The target is a putative enzyme related to lactoylglutathione lyase, from Actinomycetes: MTHLFRVVVSTGSLPRALTFYGDLLGLPVAASGGGLATLTAGDGLSVLLHERASAPSDTSVAASFVVAGLDDVVARWSAGGGAVVDPPAAQPWGERMAVVRDPDGHLVCLVDAG

The starting antibody Fv, numbered sequentially along each chain: VH: QVQLQESGPGLVKPSETLSLTCTVSGFSISNYALHWVRQAPGKGLEWLGVIMQNGKTEYNTPFTSRLTISVDTSKNQFSLKLSSVTAADTAVYYCARIHFFTFDHWGQGTLVTVSS VL: EIVLTQSPDFQSVTPKEKVTITCRASQSVGHNLHWYQQKPDQSPKLLIKHTSELASGIPSRFSGSGSGTDFTLTINSLEAEDAATYYCQQAYDRLFTFGQGTKLEIK

The two are predicted to dock like this:
């Protein structure tokens, strides 16, 4: 049965990407080395950070992450000089969410755990 | 080229309000979170606070009752007010721009002395 | 509040020596640990970003390593111009903090 296994994020700087995905979002680092870092994203899913040439994802594909304390996460990102595209707000489908750009310009959706 | 320049009075009397302005060029302040950092003579760096792109502020805990950071986008300036100053507030004050958690550009700093 | 404790506070060093400065955080800051150099009467200068990435224009004799709570700045072959005070800084939480500084002087 086909299922989602991994999302690969291209980054120009692995340490910089880790400050977003590992530190800000809190995804545990399961393995790292050789310009790669695998972060646990729950239930057999992972995010693989791959250090290589990177271009912003723009409107192509955006991963969504559930985070605890959405307002705090977005405030920490903004205070650190990160880009906020849509600030935290309630949505008509019942979620509370924000849209940011990660350090390489990829759009990332953040959904409040409640 | 990116520049930040602090300005304001170099001498402030105890109990009064310290007021500084940072004038920036080479970028629009509406696009960046902007910070104040100070350094007492012979001492280390102390983070004071930030004003974010949306106008919200965060202040270091000891300063929450005395510190105000504000922005004037029409003048490309942001400012610091610190009320009820004492000799302990004598320091060099820096404004700084942040980029992905690092202070990549700093002003030259301005010494403010709190003295009778 | 995340406290950053540097070691040593002061070191007298000889040119061409390898110099190591440490920064210990009171709780994990992941990779969100950065280093600055400050020479007398100058503004701080960004040296190392995100634990290990050299800032633009910084000589390769500088390097950074570590993660979590324990971080190291290394100057592989000290030059006279490296006499300065060095600070670590974290932005892991919203209350940014600096280490107390490490002053290097040339013998």
């Amino acid at each position: 049965m086909t299922h989602l296994f991994r999302v690969v994020v291209s980054t120009g700087s692995l340490p910089r990407a880790l400050t977003f995905y590992g530190d800000l979002l809190g995804l545990p680092v399961a393995a790292s080395g050789g310009g790669l870092a695998t972060l646990t994203a729950g239930d057999g899913l992972s995010v693989l950070l791959h250090e290589r040439a990177s271009a912003p994802s723009d409107t192509s594909v955006a991963a969504s992450f559930v985070v605890a304390g959405l307002d705090d996460v977005v405030a920490r990102w903004s205070a650190g000089g990160g880009a906020v595209v849509d600030p935290p707000a309630a949505q008509p489908w019942g979620e509370r969410m924000a849209v940011v750009r990660d350090p390489d310009g990829h759009l990332v959706c953040l959904v409040d755990a409640g | 080229q990116v520049q930040l320049q602090e300005s304001g009075p170099g001498l402030v009397k105890p109990s009064e309000t310290l007021s500084l302005t940072c004038t920036v060029s080479g970028f629009s302040i509406s696009n960046y979170a902007l910070h104040w950092v100070r350094q007492a003579p012979g001492k280390g760096l102390e983070w004071l606070g930030v004003i974010m792109q949306n106008g919200k502020t965060e202040y270091n805990t000891p300063f929450t009752s005395r510190l105000t950071i504000s922005v004037d986008t029409s003048k490309n300036q942001f400012s610091l007010k610190l009320s009820s100053v004492t000799a302990a507030d004598t320091a060099v004050y820096y404004c700084a721009r942040i980029h992905f958690f690092t202070f990549d550009h700093w002003g030259q700093g301005t010494l403010v002395t709190v003295s009778s | 509040e995340i406290v950053l404790t540097q070691s040593p506070d002061f070191q007298s060093v000889t040119p061409k020596e390898k110099v190591t400065i440490t920064c210990r955080a009171s709780q994990s800051v992941g990779h969100n640990l950065h280093w600055y150099q400050q020479k007398p009467d100058q503004s701080p200068k960004l040296l190392i970003k995100h634990t290990s990435e050299l800032a633009s224009g910084i000589p390769s004799r500088f390097s950074g390593s570590g993660s979590g709570t324990d971080f190291t700045l290394t100057i592989n072959s000290l030059e006279a111009e490296d006499a300065a005070t060095y600070y670590c800084q974290q932005a892991y939480d919203r209350l940014f903090t600096f280490g107390q500084g490490t002053k290097l002087e040339i013998k």

Every structure here, and every gain, loss or tie, is a computational estimate rather than a measurement.

Problem: What does light-chain H31Y/F96W do to the starting design?

Solution: Predicted affinity is higher, and this mutant becomes the incumbent, the base for further mutations. Tyr31, like histidine, rests against target Leu18 and hydrogen-bonds through its backbone to target Asp23. The larger Trp96 keeps target Ala79 and also reaches Gly80. That added coverage may help, but neither mutation can be credited alone.

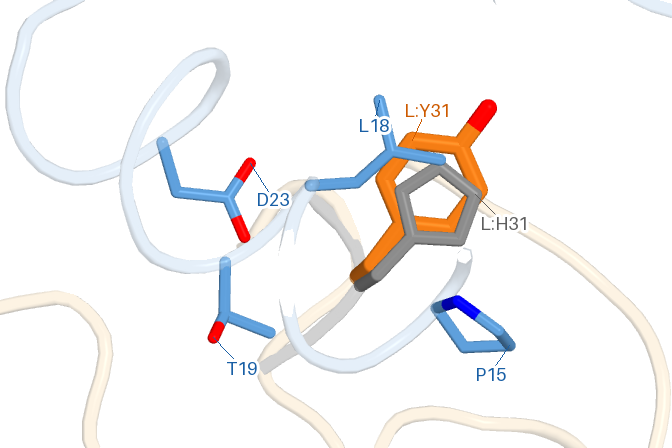
Light-chain H31Y near target Leu18 and Asp23, with the old side chain gray, the new orange and target residues blue. Here and below, any dashes link polar atoms that lie close in one sampled model; the discussion ignores those that don't recur across predictions.

Problem: How does light-chain Y31N/H50D compare with the incumbent?

Solution: It is far inferior by the score. Asn31 loses target Leu18, while Asp50 hydrogen-bonds to target Thr19 but leaves Arg16, despite their opposite charges. Light-chain Asn32 also loses its backbone bond to target Asp23.

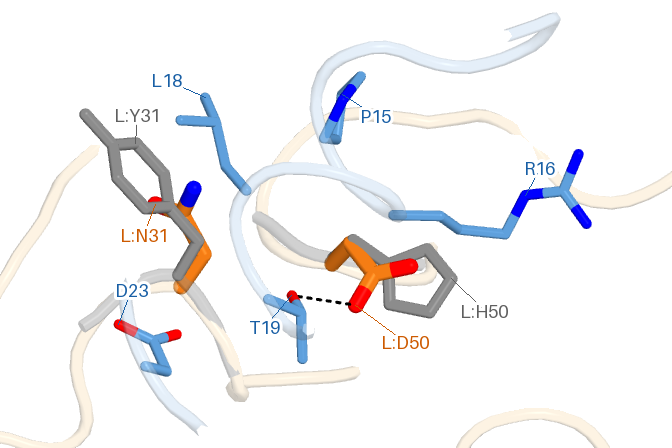
Light-chain Y31N/H50D beside target Pro15, Arg16, Leu18 and Thr19.

Problem: What follows from heavy-chain F100I?

Solution: It is expected to enhance affinity, and the mutant becomes the incumbent. Ile100 keeps phenylalanine's contacts with target Arg16, Trp77 and Pro103, and the backbone-to-backbone hydrogen bond with Gly80. With the partners unchanged, the branched aliphatic side chain may simply fit better.

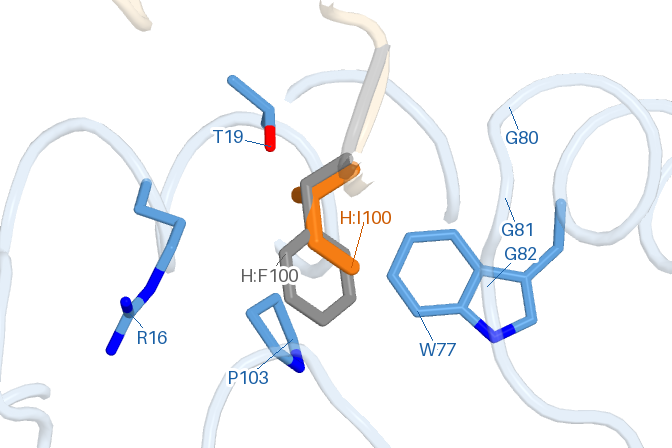
Heavy-chain F100I among target Arg16, Trp77 and Pro103.

Problem: Suppose heavy-chain H99T accompanies light-chain Y92F?

Solution: Predicted affinity is about the same, so the incumbent stays. Heavy-chain position 99 only grazes the target with either side chain, and Phe92 reproduces tyrosine's contacts with target Asp23 and Arg76.

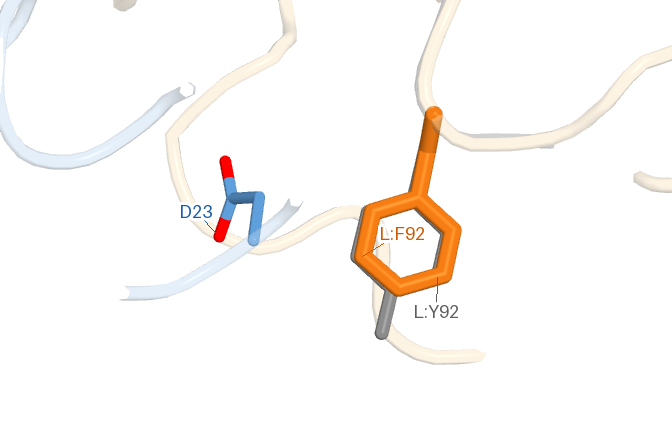
Light-chain Y92F beside target Asp23.

Problem: And light-chain Y92F alone?

Solution: It comes out about level in the prediction and is not kept. Either ring lies against target Asp23, and the bond to target Arg76 comes from the binder's backbone, so the hydroxyl appears dispensable.

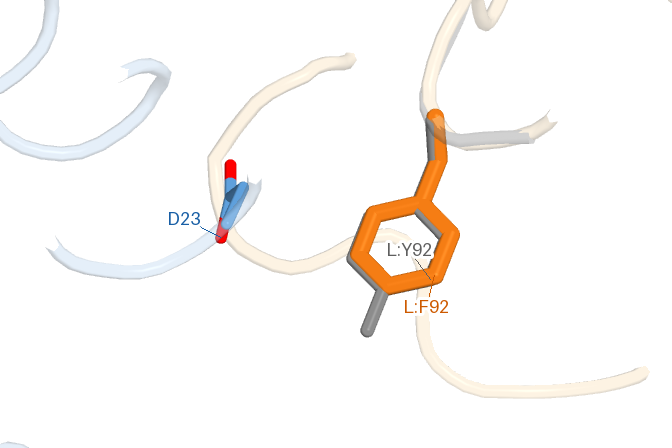
Target Asp23 with light-chain Y92F.

Problem: How does heavy-chain A33S/V50Y fare?

Solution: It comes out far behind in the prediction. Both positions still touch target Ala79. Light-chain Glu53 gains a salt bridge to target Arg16, while light-chain Arg94 loses its packing against target Asp72. Extra bulk or polarity around the small alanine may shift the fit.

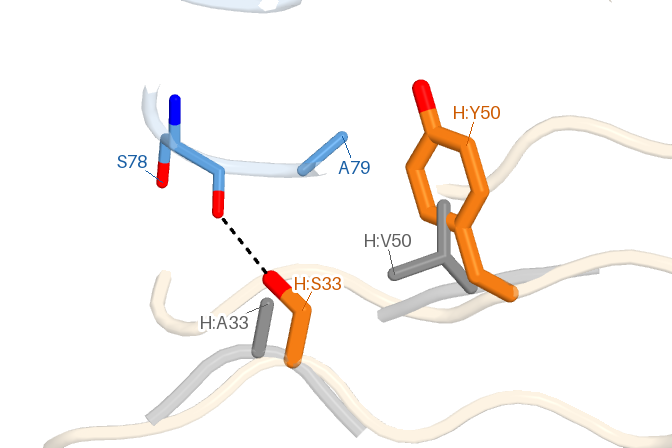
Heavy-chain A33S/V50Y near target Ser78 and Ala79.

Problem: What about heavy-chain M52Y with light-chain Y31S?

Solution: Predicted affinity is much lower. Flexible Met52 spans target Ala75, Ser78 and Ala79 along a helix, whereas the stiffer tyrosine meets only Ala79. Ser31 trades target Leu18 and Asp23 for Pro15, and light-chain Asn32 lets go of Asp23 too.

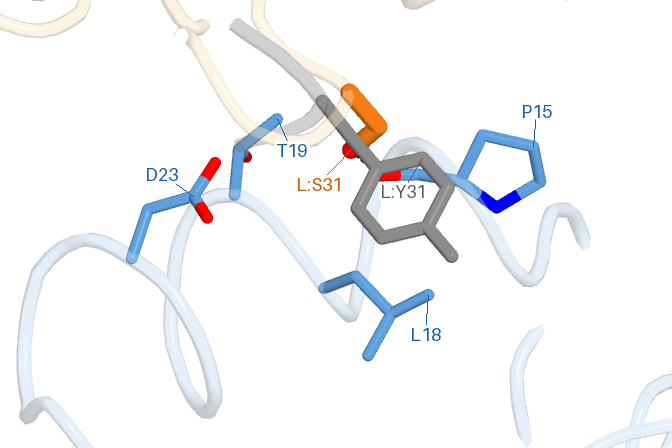
Light-chain Y31S near target Pro15, Leu18 and Asp23.

Problem: Where does light-chain G30D/Y31F land?

Solution: It is far inferior by the score. Phe31 touches target Pro15 and Leu18, but light-chain positions 31 and 32 both lose their backbone bonds to target Asp23. Asp30, like glycine, only brushes that aspartate, though repulsion between the two acids could contribute.

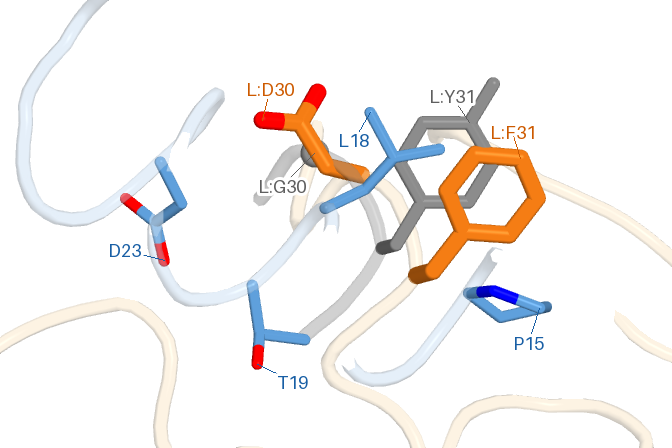
Light-chain G30D/Y31F beside target Pro15, Leu18 and Asp23.

Problem: What happens with heavy-chain A33D and light-chain Y31R?

Solution: The pair is expected to reduce affinity sharply. Arg31 preserves tyrosine's contacts, but Asp33 no longer sits snugly against target Ala79, and heavy-chain Val50 loses that residue as well. A carboxylate is plausibly a poor neighbour for a methyl group.

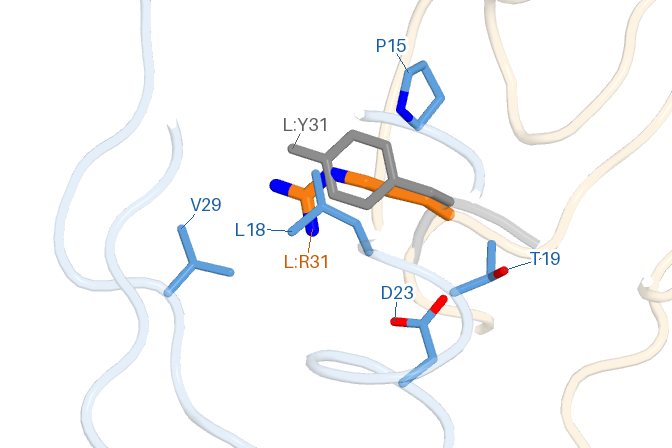
Light-chain Y31R near target Leu18, Asp23 and Val29.

Problem: What is the effect of heavy-chain I98T?

Solution: Predicted affinity is essentially unchanged, and Ile98 stays. Both beta-branched side chains lie against target Gly80, suggesting that this contact tolerates a smaller, more polar residue.

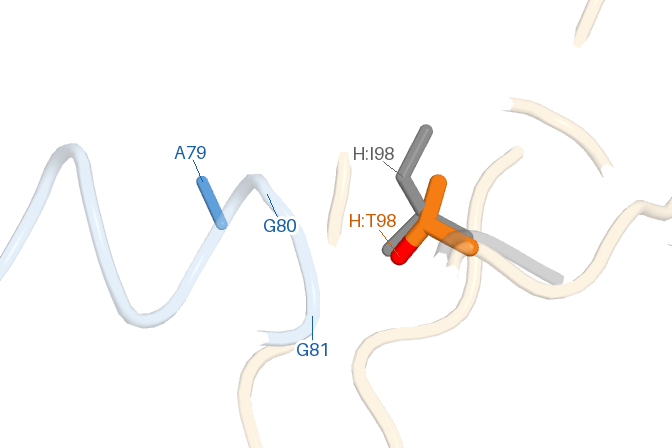
Heavy-chain I98T beside target Ala79, Gly80 and Gly81.

Problem: How do heavy-chain F101L and light-chain E53H perform together?

Solution: They come out behind in the prediction. Leu101 keeps target Thr19 and the backbone bond to Gly80, but loses the ring's packing against Trp77 and Gly80. His53 gives up glutamate's hydrogen bond to target Ser13. Either loss could matter.

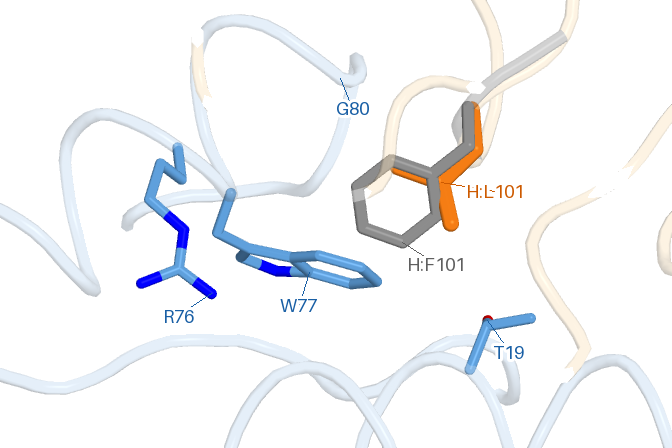
Heavy-chain F101L among target Thr19, Trp77 and Gly80.

Problem: What would you expect of heavy-chain H35V/I100T?

Solution: The mutant is inferior by the score. Thr100 retains isoleucine's partners, but Val35 cannot replace histidine's hydrogen bond to the backbone of target Ala79. Heavy-chain Ala33 and Val50 also leave that alanine, and heavy-chain Met52 leaves target Ala75, suggesting a looser hold on the helix.

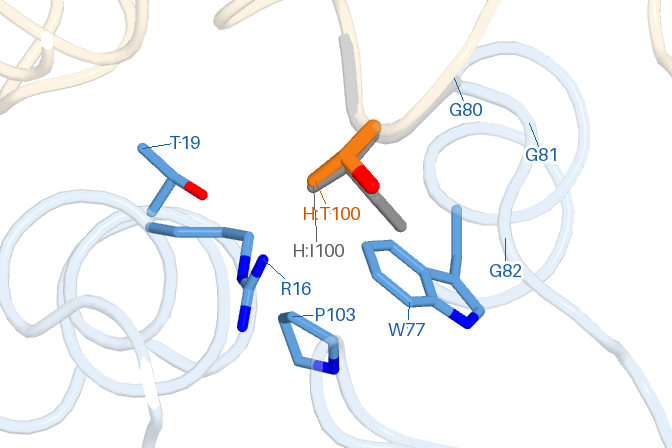
Heavy-chain I100T among target Arg16, Trp77 and Pro103.

Problem: What if heavy-chain I100H joins light-chain Y31K?

Solution: Predicted affinity is far lower. His100 keeps the same neighbours, while Lys31 loses target Leu18. Heavy-chain Gln53 gains a bond to the backbone of target Gly82, which apparently cannot offset more polar residues at two packing positions.

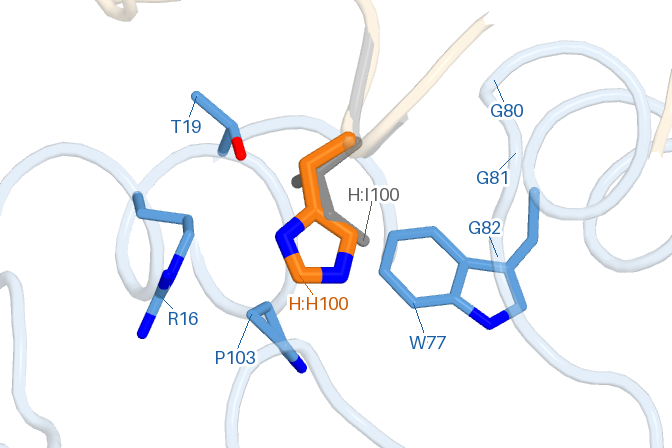
Heavy-chain I100H near target Arg16, Trp77 and Pro103.

Problem: How does light-chain H50N compare?

Solution: It is expected to reduce affinity. Asparagine touches target Pro15, Arg16 and Thr19 just as histidine does, so the contacts do not explain the result. The flat ring may cover this surface better.

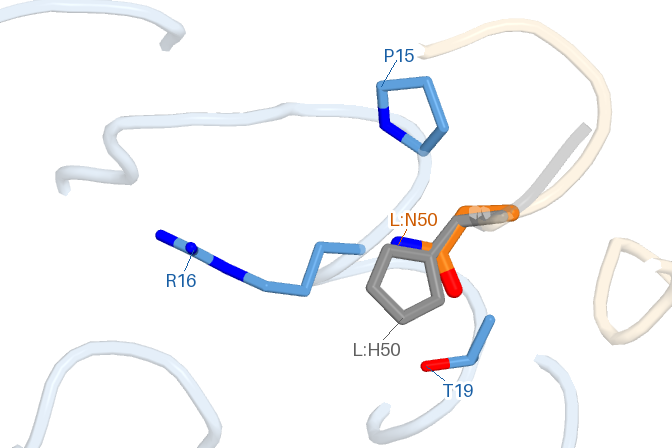
Light-chain H50N beside target Pro15, Arg16 and Thr19.

Problem: What does heavy-chain F101E do?

Solution: It comes out far behind in the prediction. Glutamate hydrogen-bonds to target Thr19 and keeps the backbone bond to Gly80, but the ring's packing against Thr19, Trp77 and Gly80 disappears. Light-chain Tyr31 and Asn32 also lose their bonds to target Asp23. This site seems to need a broad nonpolar face.

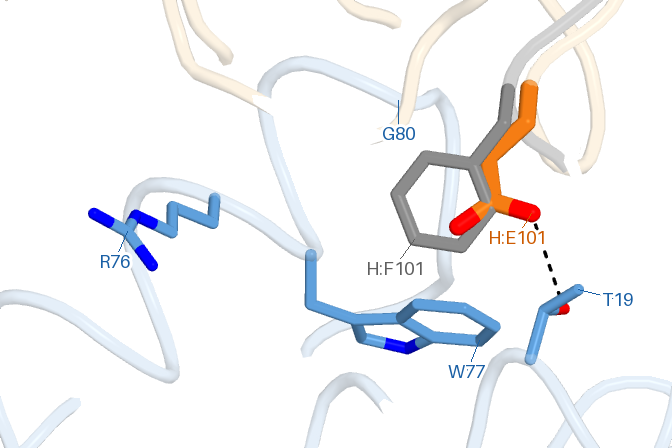
Heavy-chain F101E among target Thr19, Trp77 and Gly80.

Problem: And light-chain E53S?

Solution: It is roughly equal by the score, and the incumbent remains. Serine hydrogen-bonds to target Ser13 as glutamate does, so the negative charge appears unnecessary.

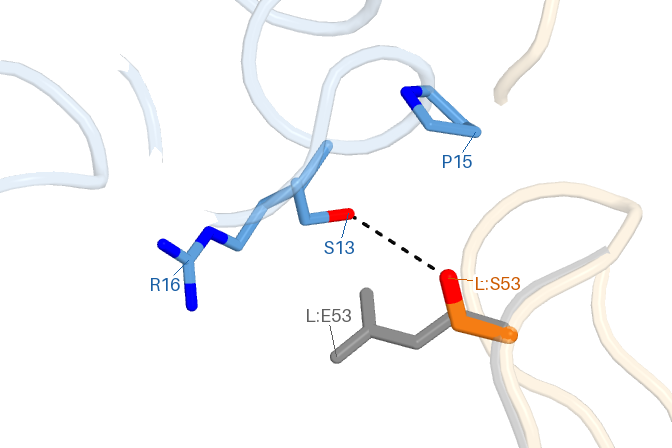
Light-chain E53S near target Ser13, Pro15 and Arg16.

Problem: How does heavy-chain V50I fare with light-chain Y31K?

Solution: Predicted affinity is lower. Both positions keep their partners, but heavy-chain His35 loses its bond to target Ala79, and light-chain Arg94 its packing against target Asp72. The cost may be indirect, and cannot be assigned to one mutation.

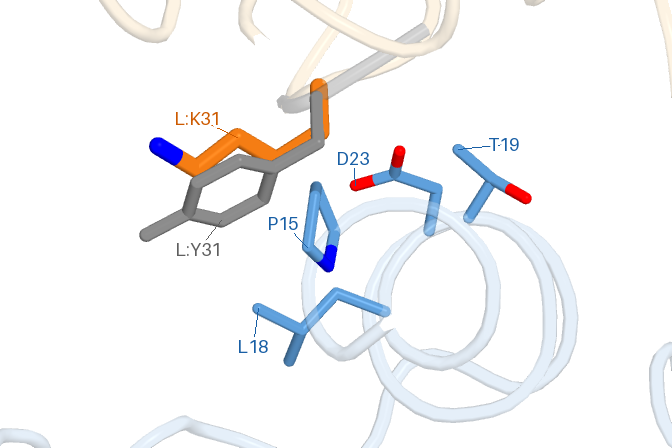
Light-chain Y31K beside target Leu18 and Asp23.

The best design carries light-chain H31Y/F96W and heavy-chain F100I, has a confidently modelled interface, and is far superior to the start by the score: VH: QVQLQESGPGLVKPSETLSLTCTVSGFSISNYALHWVRQAPGKGLEWLGVIMQNGKTEYNTPFTSRLTISVDTSKNQFSLKLSSVTAADTAVYYCARIHIFTFDHWGQGTLVTVSS VL: EIVLTQSPDFQSVTPKEKVTITCRASQSVGYNLHWYQQKPDQSPKLLIKHTSELASGIPSRFSGSGSGTDFTLTINSLEAEDAATYYCQQAYDRLWTFGQGTKLEIK

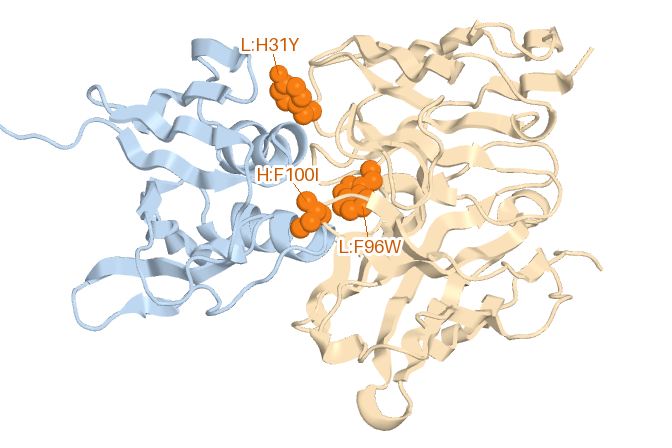
The final complex, target pale blue and binder pale orange, with light-chain H31Y/F96W and heavy-chain F100I as orange spheres.

What, then, does this target want? The predictions favor nonpolar packing against its helices, secured by backbone hydrogen bonds. Beside target Trp77, they favor isoleucine at heavy-chain 100 and phenylalanine at 101, both bonded through their backbones to target Gly80. Around target Ala79, they favor compact heavy-chain Ala33 and Val50, flexible Met52 and hydrogen-bonding His35, together with light-chain Trp96, although this evidence comes from paired mutations.

Along target Pro15 to Asp23, the predictions favor the rings of light-chain His50 and Tyr31. Every mutant replacing that tyrosine falls behind, though each carries a second mutation. Heavy-chain 98 and 99 tolerate threonine, light-chain 92 phenylalanine, and light-chain 53 serine.

The predictions argue against an acid at heavy-chain 101 and, less directly, against bulk or charge around target Ala79 and changes that break the light-chain backbone bonds to target Asp23.